Biochemist: The target is the FAD assembly factor SdhE from Alphaproteobacteria: MAGHMNRELLLKEVKYRASYRGTLELDNVCRSLLPHLESLDDAELAAIAELLQQGENHLMSWLVEGGDVPEEWQLQVGLVRHFFKNRDKAVA

The starting nanobody, numbered sequentially along its chain, is: QVQLVESGGGLVQAGASLRLSCAASGSLSDGFIRSIGWYRQAPGKQRELVAAISVLERRINYADSVKGRFTISRDRAKNMVYLQMNSLKPEDTAVYYCNFRRRMRDGYEDSWGQGTQVTVSS

The two are predicted to dock like this:
């Protein structure tokens, strides 16, 4: 799946899915990706796009509530959490 | 801050084998590990890729000069990376470096060890 979609389509999908979630908490976490999407490579974008397609209750559990993350999603969840954790820090 | 320590280098005869190890420690969960690799540098030459694991793609790449002779592997639980080097040639003489590349918010961070010398005599 990585590299199947061209980069412009991947960026549009991630922007849309990160911008429009069902809760304020999930919106805040996912929108932390938006300023930095251009720095992601195609494989990273595709992996995040797949994560953001998962159900709202799963994403709430994994990204907001600190629930156990299935092994197949641990890398993508870790990356999103890293962006959120550092959302207000200046570039060093 | 990730620390990498290489070991297992030495002086060997052509045709021998060596196994290099790289122990990783520190802030391994800050960002995420994007790639893991072994590089080498002979005197007067540029550092070159020997073998790399692309973590998201689940793919391993080797330099053409080492294909079929060298094998990269990883023990995720122990935070160890290995390079098994078989059928060594004098041309393999170099300082070998372990590299971890992490995806951070604002780009990538590369961590390097101090290197371990491999010398292959005829």
């Amino acid at each position: 799946m990585a590299g199947h979609m061209n980069r412009e389509l991947l960026l549009k999908e991630v922007k849309y899915r990160a911008s429009y979630r069902g809760t304020l908490e999930l919106d805040n976490v996912c929108r932390s990706l938006l300023p930095h999407l251009e720095s992601l490579d195609d494989a990273e974008l595709a992996a995040i796009a797949e994560l953001l397609q998962q159900g709202e209750n799963h994403l709430m559990s994994w990204l907001v509530e600190g629930g156990d993350v299935p092994e197949e999603w641990q890398l993508q969840v870790g990356l999103v959490r890293h962006f959120f954790k550092n959302r207000d820090k200046a570039v060093a | 801050q990730v620390q990498l320590v290489e070991s297992g280098g030495g002086l060997v005869q052509a045709g021998a084998s060596l196994r290099l190890s790289c122990a990783a420690s520190g802030s391994l969960s800050d960002g995420f590990i994007r790639s893991i690799g072994w590089y080498r540098q002979a005197p007067g030459k540029q550092r070159e890729l020997v073998a790399a694991i692309s973590v998201l793609e689940r793919r391993i790449n080797y330099a053409d000069s080492v294909k079929g002779r060298f094998t990269i592997s990883r023990d995720r639980a122990k935070n160890m990376v290995y390079l098994q080097m078989n059928s060594l040639k004098p041309e393999d003489t170099a300082v070998y470096y372990c590299n971890f590349r992490r995806r951070m918010r604002d780009g990538y961070e590369d961590s390097w060890g101090q290197g371990t010398q491999v010398t292959v005599s005829s």

Structural biologist: All the structures and outcomes here come from computation, not from laboratory measurement.

Biochemist: What happens with R34A+E57D+R105P?

Structural biologist: It comes out far behind the starting design in the prediction, with no reliable placement on the target. Alanine cannot make binder Arg34's salt bridges to target Asp41 and Glu44, and proline may disturb the backbone hydrogen bond from binder Arg105 to target His82. Binder Glu57, beside target Ala43, also shortens, so no single mutation can be blamed.

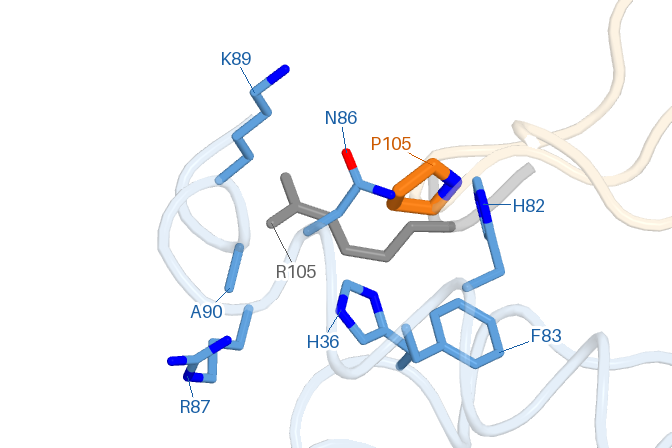
R105P near target His82, Phe83 and Asn86, with the old side chain gray, the new one orange and target residues blue. Only one of the repeated predictions is pictured each time, with dashes for its possible hydrogen bonds; the description keeps to bonds found in a majority of the models.

Biochemist: And E57M+R103N+R105H?

Structural biologist: This variant also falls far behind, and its position is uncertain. Binder Arg103 in CDR3 normally pairs with target Glu44 and lies against Leu40 and Leu79. Asparagine has neither that charge nor that reach, though the other mutations may contribute.

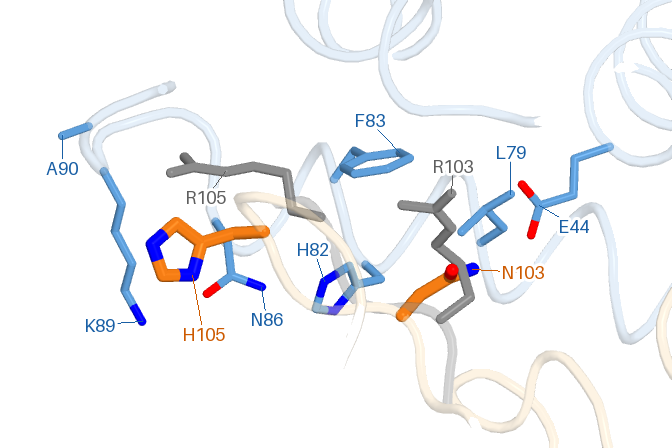
R105H and R103N with target Glu44, Leu79 and His82.

Biochemist: What about D106Q alone?

Structural biologist: It comes out about level, so it is not kept. Aspartate and glutamine both touch target Val91, suggesting that the negative charge matters little in this design.

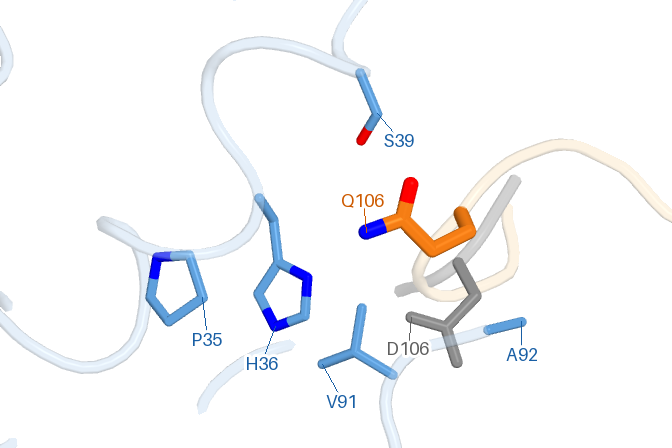
D106Q near target His36, Ser39 and Val91.

Biochemist: How does R34K+D106G+Y108D fare?

Structural biologist: The prediction puts it far behind, without a dependable complex. Binder Tyr108 originally hydrogen-bonds to target Asp41 and Glu44. An aspartate there would probably repel both, even with lysine preserving the charge at binder position 34.

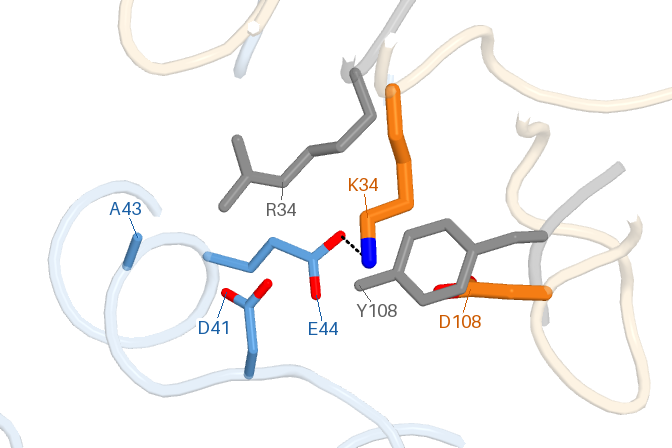
R34K and Y108D beside target Asp41 and Glu44.

Biochemist: What does L56P do?

Structural biologist: That mutation alone leaves the design far behind, with no convincing fit. Binder Leu56 in CDR2 rests against target Glu44 and Leu75. Proline likely gives up that packing and may distort the loop.

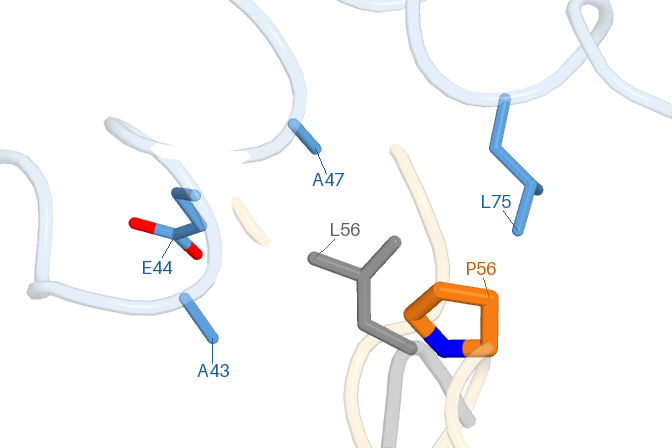
L56P laid onto the earlier pose, near target Glu44 and Leu75.

Biochemist: And R34Y+R103D+Y108E?

Structural biologist: Far behind, and the model cannot place it with confidence. All three original binder residues engage target Glu44. Removing two positive charges and adding two negative ones plausibly turns attraction into repulsion.

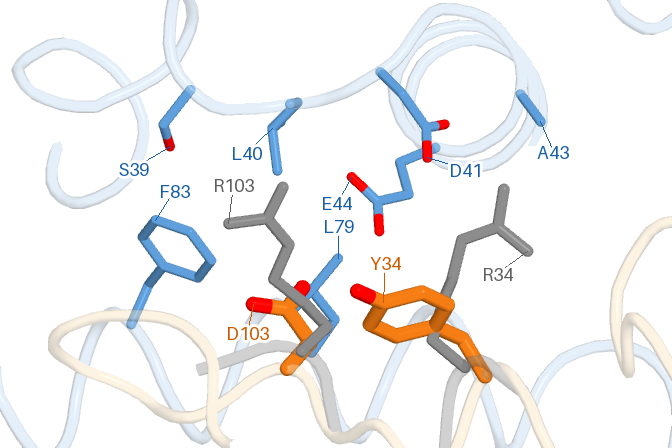
R103D and R34Y laid onto the earlier pose, near target Asp41, Glu44 and Leu79.

Biochemist: What about F32I?

Structural biologist: It comes out ahead and becomes the current lead. In CDR1, binder Phe32 touches target Leu79, whereas isoleucine also meets Leu75 and Gly78. The smaller, branched side chain seems to fit this nonpolar helical surface better. Binder Arg103 also gains a hydrogen bond to the side chain of target Ser39.

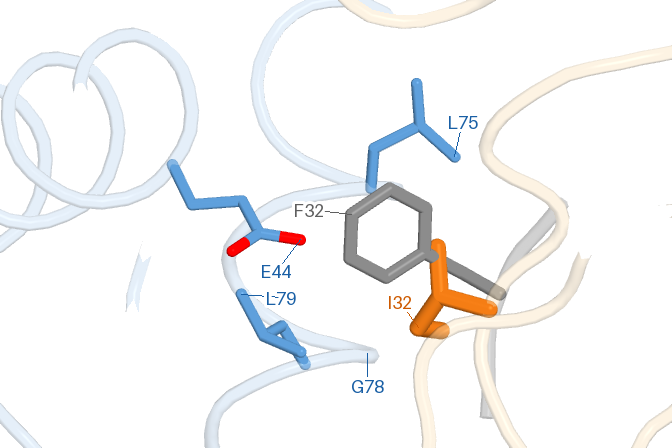
F32I with target Leu75, Gly78 and Leu79.

Biochemist: With Ile32 carried forward, how does R105K+D106K+Y108F do?

Structural biologist: It lands far behind the current lead. Binder Phe108 lacks the hydroxyl that bonds to target Asp41 and Glu44. Binder Lys105 loses arginine's contacts with target His36, Phe83 and Lys89, and binder Lys106 leaves target Val91. Any of these losses could matter.

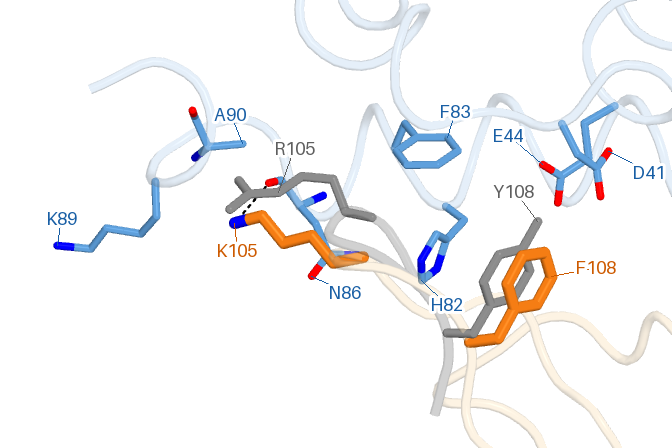
R105K and Y108F with target Asp41, Glu44, His82 and Asn86.

Biochemist: And S54N+L56W+R105L?

Structural biologist: This variant comes out ahead, and all three mutations join F32I in the current lead. Binder Trp56 keeps leucine's contacts with target Glu44, Ala47 and Leu75, leaves Ala43 and extends to Gln76 and Leu79. Binder Leu105 gives up arginine's hydrogen bonds but nestles among target His36, His82, Phe83 and Asn86. Binder Asn54, like the serine before it, has no lasting contact. Better hydrophobic packing is a reasonable inference, but the individual effects are not separated.

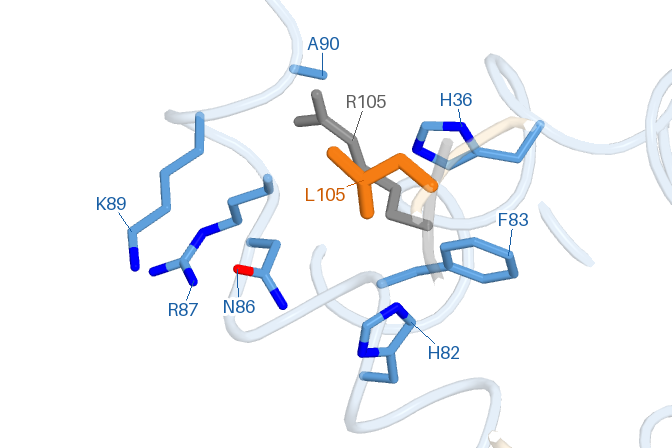
R105L among target His36, His82, Phe83 and Asn86.

Biochemist: From there, what does G31I+I32P+D106S do?

Structural biologist: It drops far behind. In the current lead, binder Ile32 has shifted onto target His82, and binder Asp106 hydrogen-bonds to target His36. Both interactions disappear, and the new Ile31 adds none. Replacing glycine and introducing proline may also reshape CDR1.

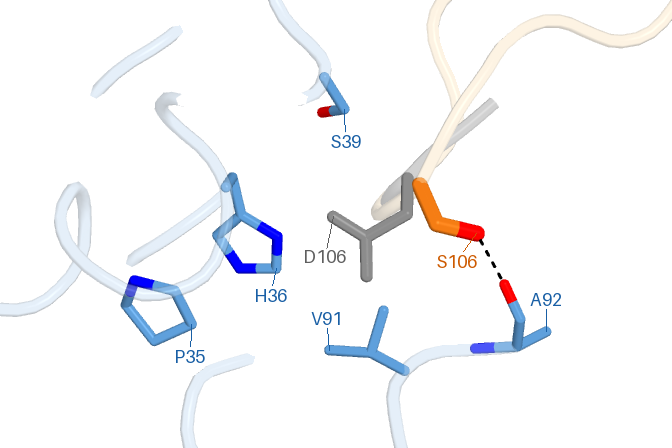
D106S near target His36, Ser39 and Val91.

Biochemist: What about I32Y?

Structural biologist: Tyrosine comes out far behind. It retains the contact with target His82, adds Gly78 and Leu79, and hydrogen-bonds to the Gly78 backbone, so the contacts do not explain the result. Since phenylalanine also trails isoleucine, an aromatic ring may suit this position poorly.

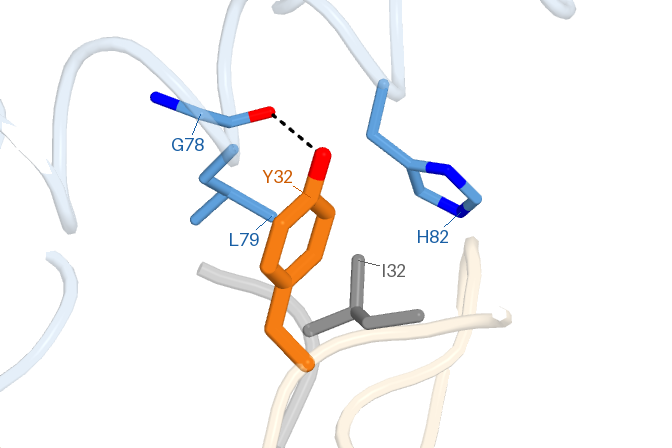
I32Y beside target Gly78, Leu79 and His82.

Biochemist: How does V55Q+L105V+Y108W compare?

Structural biologist: It finishes far behind. Binder Gln55 only grazes target Leu75, where valine sits snugly. Binder Val105 gains a backbone hydrogen bond to target His36 but loses leucine's packing there and against Phe83. Binder Trp108 touches target Asp41 and Glu44 without tyrosine's hydrogen bonds. The cost may be shared.

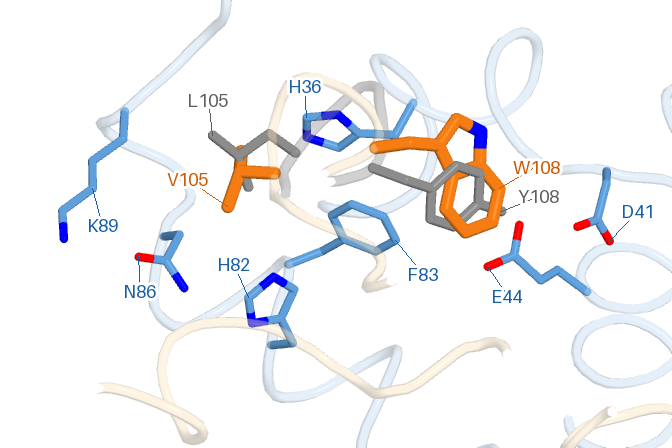
L105V and Y108W with target His36, Asp41, Glu44 and Phe83.

Biochemist: And G31I+W56V+R103Y?

Structural biologist: Again the prediction is far behind the current lead. Binder Val56 reaches only target Glu44 and Leu75, covering less than tryptophan. Binder Tyr103 replaces the salt bridge to target Glu44 with a hydrogen bond and loses the bonds to Ser39. Both changes look costly, and binder Ile31 finds no steady partner.

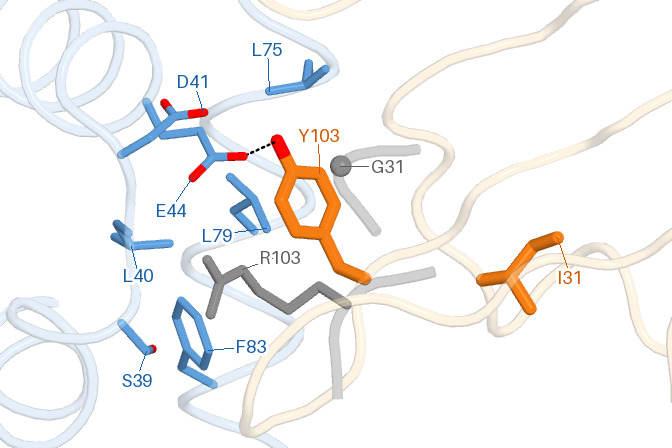
R103Y and G31I with target Ser39, Glu44 and Leu79.

Biochemist: What does R34Y do by itself?

Structural biologist: It is roughly even, so the binder keeps Arg34. Tyrosine exchanges the salt bridge to target Asp41 for a hydrogen bond and lies against both Asp41 and Glu44. A neutral hydrogen-bond donor apparently suffices here.

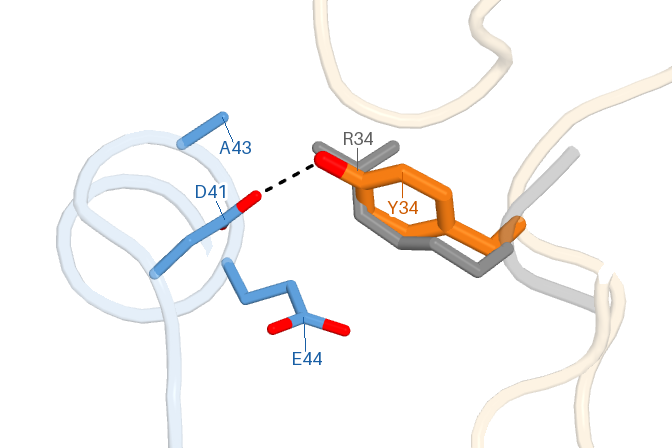
R34Y beside target Asp41, Ala43 and Glu44.

Biochemist: What about G31F?

Structural biologist: That comes out behind. Binder Gly31 just brushes target Leu75, Gly78 and Leu79, and phenylalanine makes no sustained contact. The loop may lose glycine's backbone freedom for nothing in return.

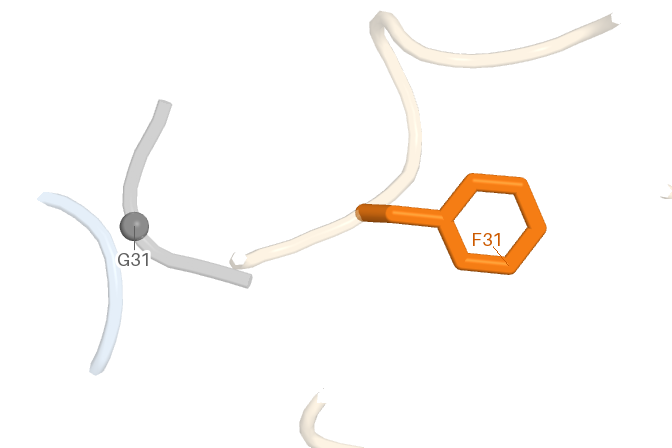
G31F with the old binder laid onto the new pose and no target residue close enough to draw.

Biochemist: And G31W?

Structural biologist: Tryptophan ends up behind as well. It too fails to engage the target, and neighbouring binder Ile32 loses its contact with target His82. Bulk at position 31 seems unhelpful.

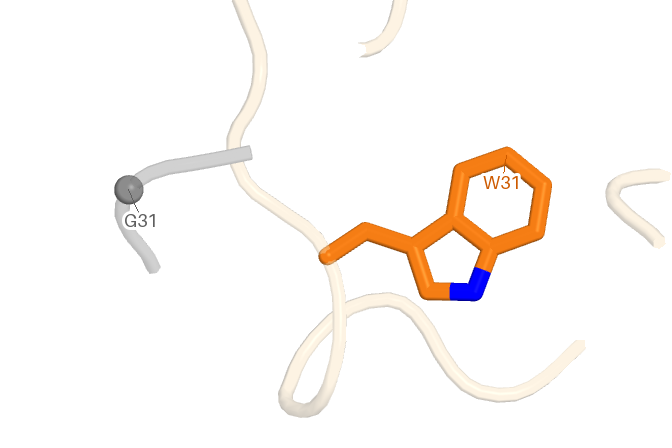
G31W with the old binder laid onto the new pose and no target residue within drawing range.

Biochemist: How does G31A+R58Q+R103E fare?

Structural biologist: It comes out far behind, with no trustworthy arrangement of the complex. Binder Gly31 and Arg58 only skim the target, while binder Arg103 bonds to target Ser39 and Glu44. Reversing its charge beside Glu44 is the likeliest cause, although this variant does not isolate it.

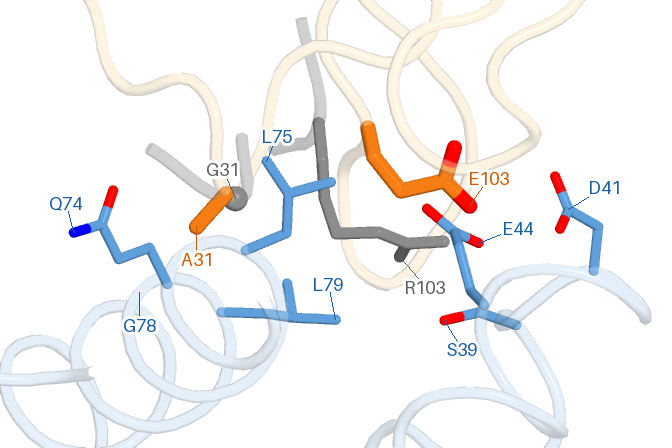
R103E and G31A laid onto the earlier pose, near target Ser39, Glu44 and Leu79.

Biochemist: Which design is best overall?

Structural biologist: The one carrying F32I+S54N+L56W+R105L, which comes out far ahead of the start, with moderate confidence in its predicted interface. Its sequence is: QVQLVESGGGLVQAGASLRLSCAASGSLSDGIIRSIGWYRQAPGKQRELVAAINVWERRINYADSVKGRFTISRDRAKNMVYLQMNSLKPEDTAVYYCNFRRRMLDGYEDSWGQGTQVTVSS

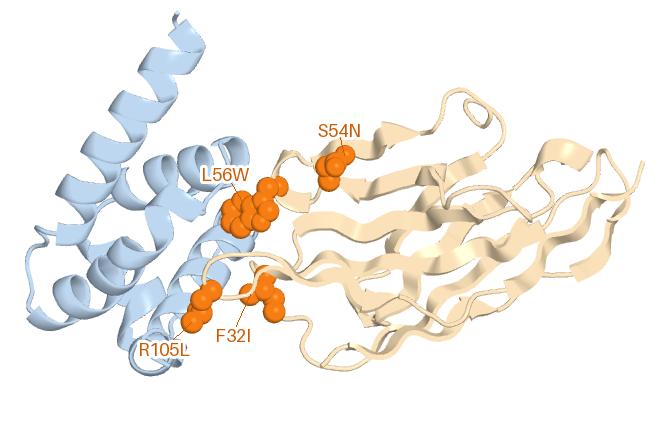
The final complex, with the target pale blue, the binder pale orange and side chains that differ from the start as orange spheres.

Biochemist: So what does this target want from a binder?

Structural biologist: The predictions favor positive charge and hydrogen-bond donors facing target Asp41 and Glu44, supplied by binder Arg103, Tyr108 and either arginine or tyrosine at 34. They also favor nonpolar cover for the target's helices: binder Val55 and a broad Trp56 around target Leu75, a compact binder Ile32 by target His82, and binder Leu105 against target His36 and Phe83. The preferences for Val55, Trp56, Arg103, Leu105 and Tyr108 in the binder rest on combined mutations, so they are less certain.

On the binder, the predictions argue against proline at 56, aromatic rings at 32 and bulky replacements for Gly31. More tentatively, they disfavor acidic residues at 103 or 108 and the loss of Tyr108's hydroxyl.